Nanobody design review: ribosomal protein L24

An aspartate in a target loop, cradled by the starting nanobody's CDR2, is the landmark of this site on 50S ribosomal protein L24 from Proteiniclasticum sp. QWL-01. Every structure and binding effect described here is computed, and none is measured.

Target sequence: MHVRKNDKVVVISGNDKGVKSEILEAHPKKGTVLVKDVNIVTKHLKASKNAMKSEIVKMEAPINSSKVMLWCETCKKGVRPSYRFREDGAKVRYCKACDSEL

Starting nanobody: QVQLQESGGGLVQAGGSLRLSCAASGRGFSDYATGWFRKAPGKEREFVAAISRSGRFTYYADSVKGRFAFSRDNAKNTVYLQMNSLKPEDTAVYYCVAGRRRRIVSRSPERYDYWGQGTQVTVSS

Co-folded model of the target and the binder:
């Protein structure tokens, strides 16, 4: 999966296209992500021991990870990451257009 | 763990304006949806407004829609409730709240784990 928790991303398709935000959770098995303030849905929460009554709430729902790209601040656009190794041996993601680490 | 501190309450004439502030301490405030509830004597706590984590979305009770504006500044860990065209029925203690699961925006007070101490707003006729 090309994104991880806490990555800065831009939504590239759907109702939230163009929104710049942050990954809250990544779900590699399902190929989905939760993105802060993206794909807000209304959900019916059932009553529980700590909640006396069921209720309706709003929260982020997963979107397909293909609907987001990493946000490159230098280029001011969404990018797909390229990979390279630093001199200390760490594998890093970078923007091929401007050489910035992502 | 978030601690919330309201300010900006006071006495105002009907038709006037107040701006409430809620300063948060603790880590990760930008990950919380926050809201305002109010409690008038003899009434249950009433939902007033909620704002999403980034401030991109705001939600209002019908009784305040068009008169109140909710905003947040995550760089300052602060949220603001601008209250315009105030009416005597807006008189209450106003509580700043933050969400139980960080992602939930709810009209039910039971879903908010973090509550401020409240600030009194009194609107005279």

Residues are numbered sequentially along each chain, without an antibody scheme, and all mutations are in the binder. Initially, CDR1 meets the target's Lys36, CDR2 surrounds that aspartate, Asp37, and CDR3 follows the target strand carrying Glu55, Val57 and Lys58. This nanobody is the first working design.

Were the binder to take on Ser30Tyr in CDR1 and Arg56Asn in CDR2, the predicted result would be a loss of binding. Ser30 hydrogen-bonds through its backbone to the target's Lys36, while Arg56 forms a salt bridge with the target's Asp16. Neutral asparagine cannot replace that charge pairing, but the variant has no reliable pose, and either mutation could be responsible.

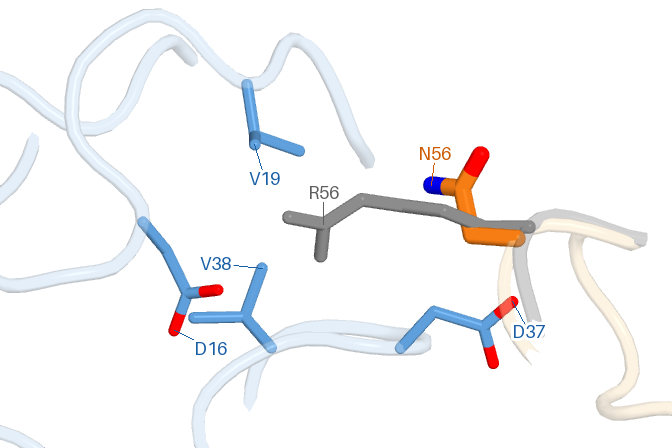
Arg56Asn, laid onto the earlier design's pose near target Asp16, Val19 and Asp37, with the old side chain gray, the new one orange and target residues blue. Only one of the repeated predictions is pictured each time, with dashes for its possible hydrogen bonds; the text follows the consensus of the predictions, so the two can differ.

For Ser54Asn in CDR2 with Ile104Tyr in CDR3, the predicted call is reduced binding. Ser54 hydrogen-bonds to the target's Asp37, and Ile104 rests against the target's Val57. Larger side chains may crowd these spots, though the modelled placement is too uncertain to tell.

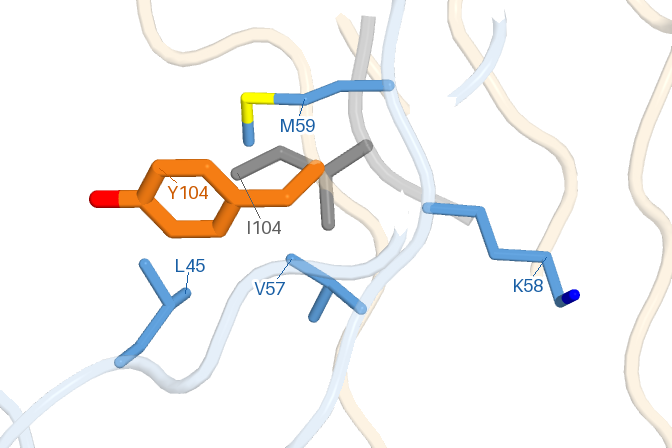
Ile104Tyr beside target Leu45, Val57, Lys58 and Met59.

Owing to Arg103Ile and Ile104Val in CDR3, the modelled complex strengthens greatly. Position 103 gives up a salt bridge to the target's Glu25 and contact with Leu34, and settles against Val57. Val104 moves from the target's Val57 to Ile40 and Met59, and pairs its backbone with Lys58. Both new side chains are nonpolar and beta-branched, which plausibly suits lying along a greasy strand. The pair enters the working design, with the credit shared.

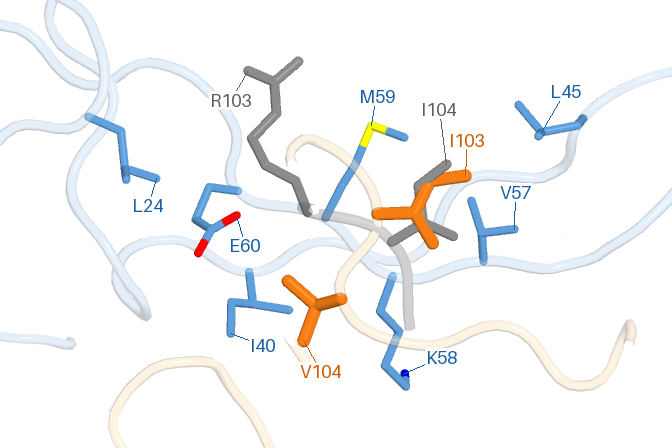
Arg103Ile and Ile104Val among target Ile40, Val57, Lys58 and Met59.

Under Arg53His and Ser54His, the interface is expected to become much weaker. Arg53 in CDR2 lies across the target's Leu24 and Lys36 and forms a salt bridge with Glu60. Histidine is shorter and mostly uncharged, so it probably cannot do the same, but no dependable pose emerges to separate the mutations.

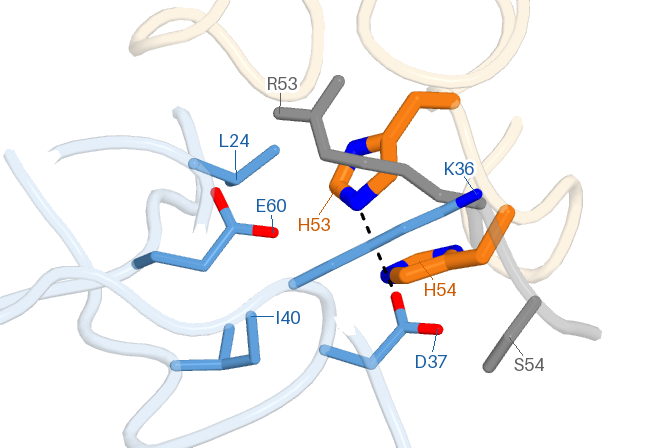
Arg53His and Ser54His near target Leu24, Lys36, Asp37 and Glu60.

After Arg53Gln and Phe57Tyr in CDR2, the binder is predicted to hold on far more loosely than the working design. Gln53 keeps the target's Lys36 and Asp37 but loses Leu24 and the Glu60 salt bridge. Tyr57 stays against the target's Ile40 and adds a hydrogen bond to Asp16, while the binder's Arg56 loosens its grip on Asp37. The missing charge at 53 is a likely cause.

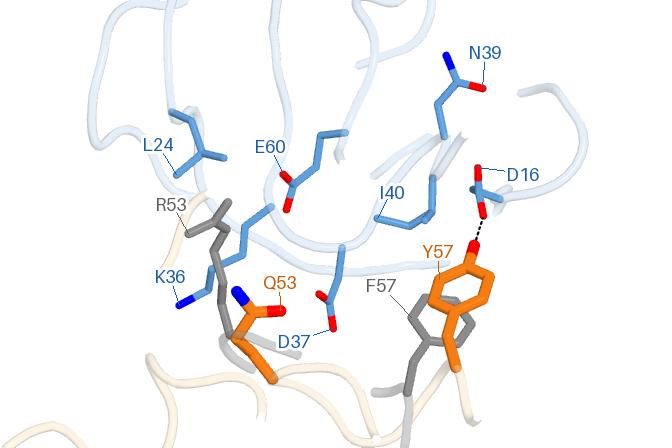
Arg53Gln and Phe57Tyr with target Asp16, Asp37, Ile40 and Glu60.

Were the binder to adopt Ser54His and Ile103Gln, a large loss of binding would be expected. An imidazole replaces the small hydroxyl beside the target's Asp37, and a polar amide replaces the hydrocarbon against Val57. Either could be a poor match, and the model cannot place the variant with confidence.

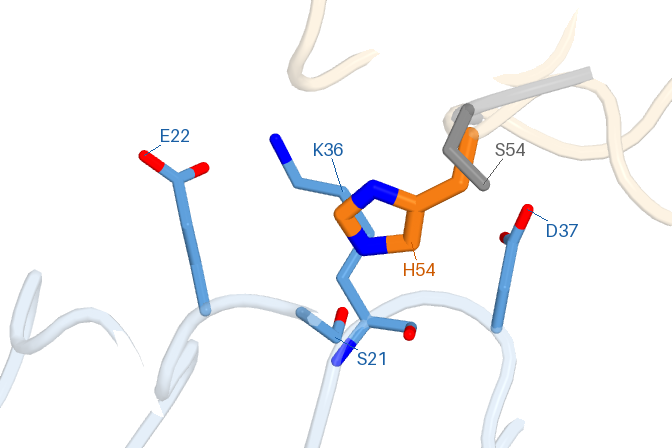
Ser54His, overlaid on the earlier design's pose, near target Ser21, Lys36 and Asp37.

With Phe57Met and the CDR3 mutation Ser106Thr, the prediction is sharply reduced binding. Met57 retains the target's Ile40 and reaches Asp37, and Thr106 hydrogen-bonds to the target's Glu55, which serine only grazes in the working design. However, the binder's Arg53 loses its packing against Leu24 and Glu60. A rigid ring at 57 may help brace CDR2, but the contacts do not fully explain so large a drop.

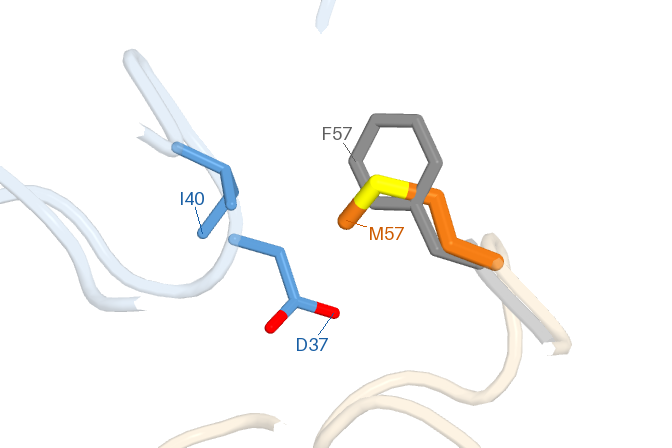
Phe57Met against target Asp37 and Ile40.

Owing to Ser54Asp and Tyr59Gln in CDR2, the computed complex weakens severely. Asp54 would bring a negative charge next to the target's Asp37, and Gln59 removes the ring lying against the target's Lys58. With no trustworthy pose, both explanations remain inferences.

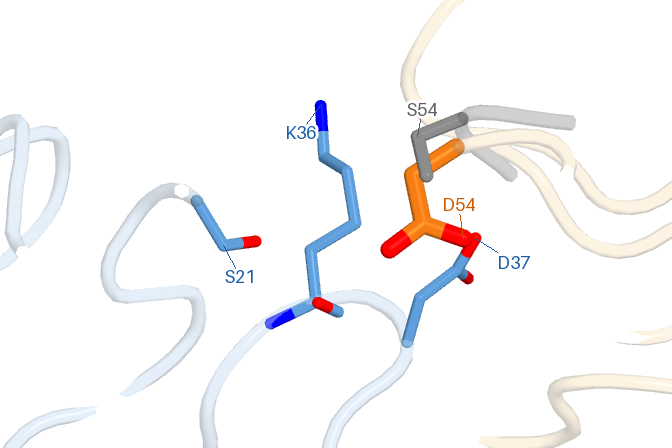
Ser54Asp, superimposed on the earlier design's pose, near target Ser21, Lys36 and Asp37.

Under Ser54Leu alone, the interface is predicted to become stronger. Leucine gives up serine's side-chain hydrogen bond to the target's Asp37, keeps the backbone one, and nestles against Ser21, Lys36 and Asp37. The binder's Gly55 and Arg56 gain backbone hydrogen bonds to Asp37, and its Asp31 no longer sits close to the like-charged target Glu22. Leucine seems to fill spare room while the loop backbone satisfies the aspartate. It joins the working design.

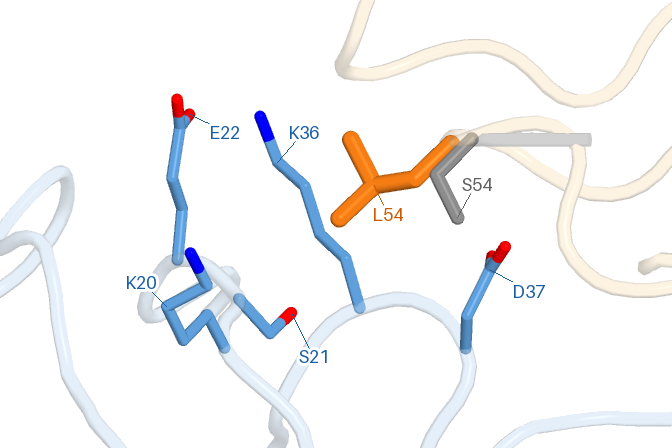
Ser54Leu beside target Ser21, Glu22, Lys36 and Asp37.

After Leu54Ser and Arg56Gly, the modelled hold is far looser than the working design's, and the pose is unresolved. Serine undoes the previous gain. Glycine strips away the side chain that reaches the target's Asp16 and Val19 and makes the loop more flexible, which probably adds to the damage.

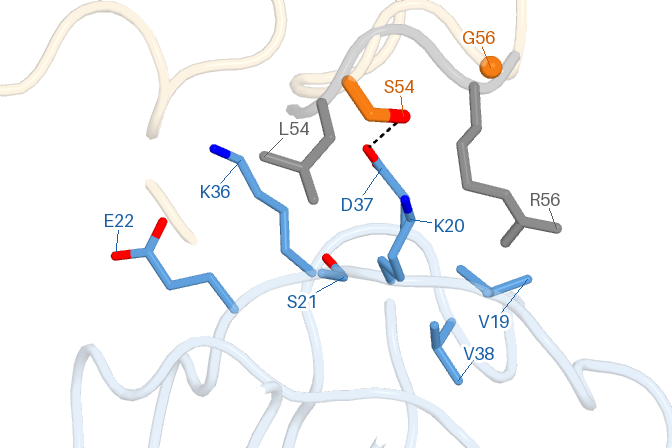
Leu54Ser and Arg56Gly near target Val19, Ser21, Lys36 and Asp37.

Were the binder to take on Ser30Thr, predicted binding would be essentially unchanged. Threonine keeps serine's backbone and side-chain hydrogen bonds to the target's Lys36, and its extra methyl adds no contact. Ser30 stays.

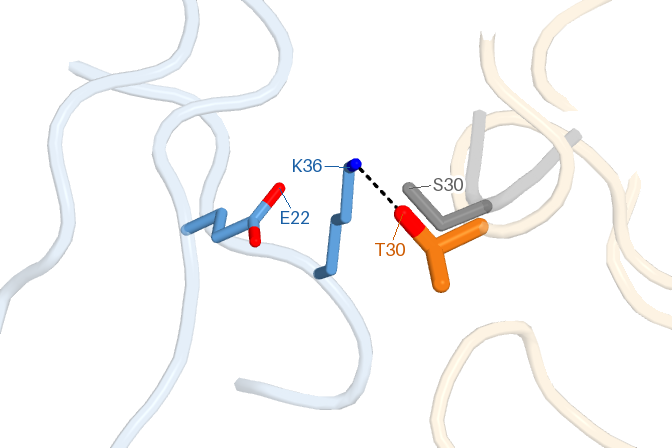
Ser30Thr next to target Glu22 and Lys36.

For Leu54Asp on its own, the computed call is greatly reduced binding, with no settled pose. Leucine's contacts with the target's Ser21, Lys36 and Asp37 are entrusted to a carboxylate, which Asp37 and nearby Glu22 would likely repel. This also suggests that aspartate contributes to the loss seen alongside Tyr59Gln.

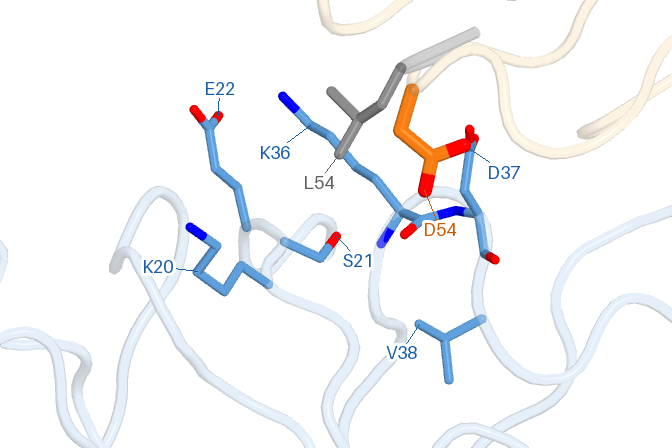
Leu54Asp, set onto the earlier design's pose, among target Ser21, Glu22, Lys36 and Asp37.

With Phe57Tyr and the CDR3 mutation Ser108Leu, the modelled complex stays about as strong as before. Tyr57 keeps the target's Ile40 but loses Asp37. Leu108 trades a hydrogen bond to the target's Glu55 for packing against the target's Lys53 and Glu55. Neither is kept. Tolerance of tyrosine here points toward Arg53Gln as the trouble in the earlier pairing, although the background differs.

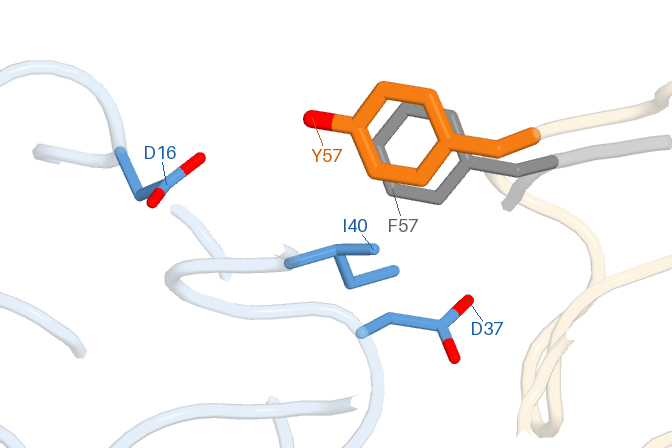
Phe57Tyr near target Asp16, Asp37 and Ile40.

Under Ser52Gln and Tyr59His in CDR2, the interface is expected to weaken greatly. Ser52 hydrogen-bonds to the target's Asp37, where a longer donor may not fit, and histidine offers the target's Lys58 a smaller ring than tyrosine does. The variant's placement is uncertain, so the blame cannot be divided.

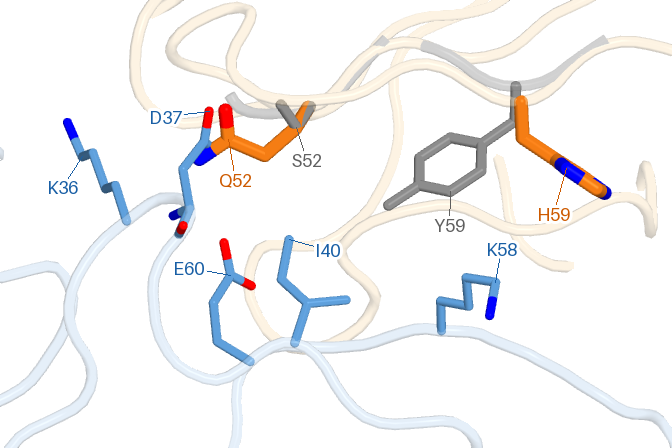
Ser52Gln and Tyr59His, mapped onto the earlier design's pose, near target Asp37, Ile40 and Lys58.

After Ser52Trp and Leu54Ser, the binder is predicted to grip much more loosely than the working design, and it finds no convincing pose. Giving up Leu54 already carries a predicted cost. Replacing the hydroxyl that meets the target's Asp37 with a bulky indole plausibly crowds the loop as well.

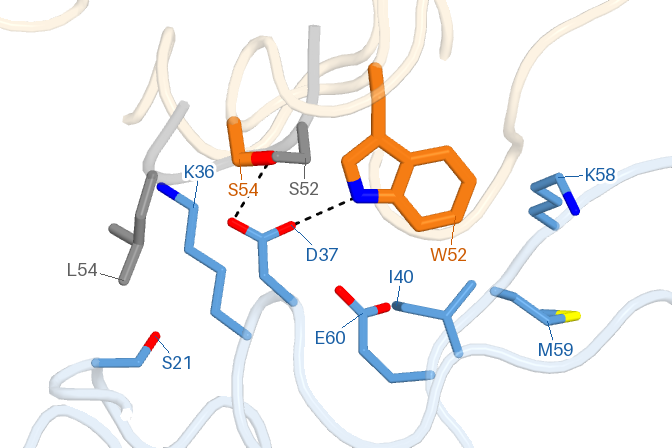
Ser52Trp and Leu54Ser around target Ser21, Lys36, Asp37 and Ile40.

Were the binder to adopt Arg56Lys and Ser106Tyr, the computed result would be a loss of binding. Lys56 stays near the target's Asp37 but loses the Asp16 salt bridge, the Val19 contact and the hydrogen bond to Asp37's backbone, so charge alone apparently does not reproduce arginine's reach. Tyr106 merely brushes the target's Glu55 and Val57, losing serine's hydrogen bond to Glu55. New backbone bonds from the binder's Arg107 and Ser108 to Glu55 do not make up the difference.

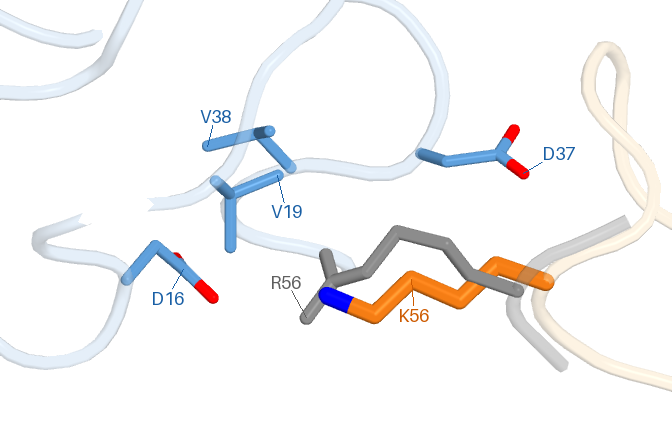
Arg56Lys near target Asp16, Val19 and Asp37.

For Ser108Gly, the prediction is no appreciable effect on binding. A backbone hydrogen bond to the target's Glu55 replaces the one from serine's hydroxyl, so this side chain appears dispensable. The working design retains serine.

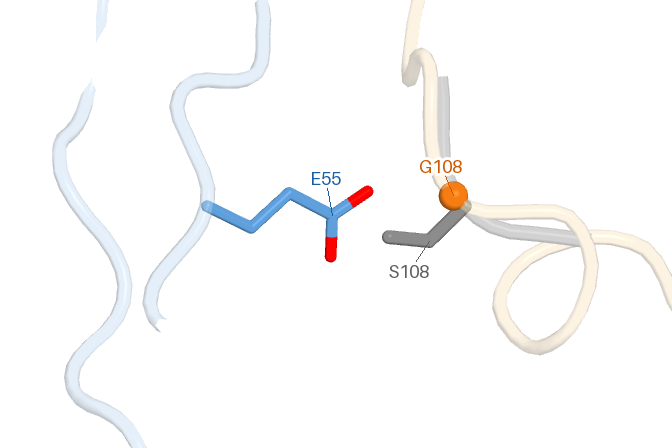
Ser108Gly beside target Glu55.

With Leu54Ile, the complex is predicted to hold about as well as before. Isoleucine touches the same target residues, Ser21, Lys36 and Asp37, and keeps the backbone hydrogen bond. Nonpolar bulk seems to matter more than where the chain branches. Leucine remains.

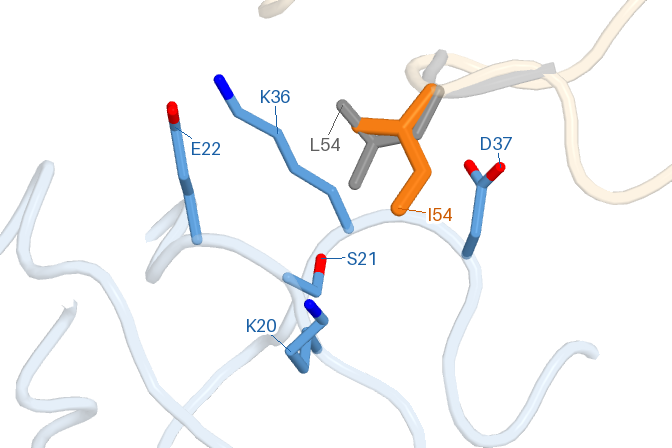
Leu54Ile among target Ser21, Lys36 and Asp37.

The best design overall carries Ser54Leu, Arg103Ile and Ile104Val. Its predicted binding is far better than the starting nanobody's, and its modelled interface is confident. In it, the binder's Arg102 makes the contacts with target Glu25 and Leu34 that originally belong to Arg103.

Final nanobody: QVQLQESGGGLVQAGGSLRLSCAASGRGFSDYATGWFRKAPGKEREFVAAISRLGRFTYYADSVKGRFAFSRDNAKNTVYLQMNSLKPEDTAVYYCVAGRRRIVVSRSPERYDYWGQGTQVTVSS

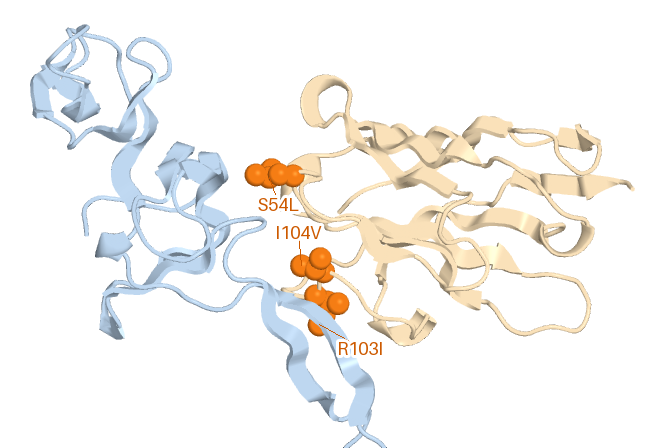
The whole final complex, with the target pale blue, the binder pale orange and side chains that differ from the start as orange spheres.

The predictions favor a CDR2 that wraps the target's Asp37 in backbone hydrogen bonds, with a small serine at binder position 52 and leucine or isoleucine at 54. They favor arginines at 53 and 56, reaching the target's Glu60 and Asp16, and aromatic rings at 57 and 59, against the target's Ile40 and Lys58. In CDR3, branched nonpolar residues at 103 and 104 suit the target's Val57, Ile40 and Met59, alongside backbone pairing with Lys58. Serine or threonine serves at binder position 30, and 108 looks permissive.

The clearest thing to avoid is a negative charge at binder position 54. Enlarging Ser52 or Ser106, replacing either CDR2 arginine or Tyr59, and removing the ring at 57 also accompany predicted losses, though each of those warnings rests on paired mutations.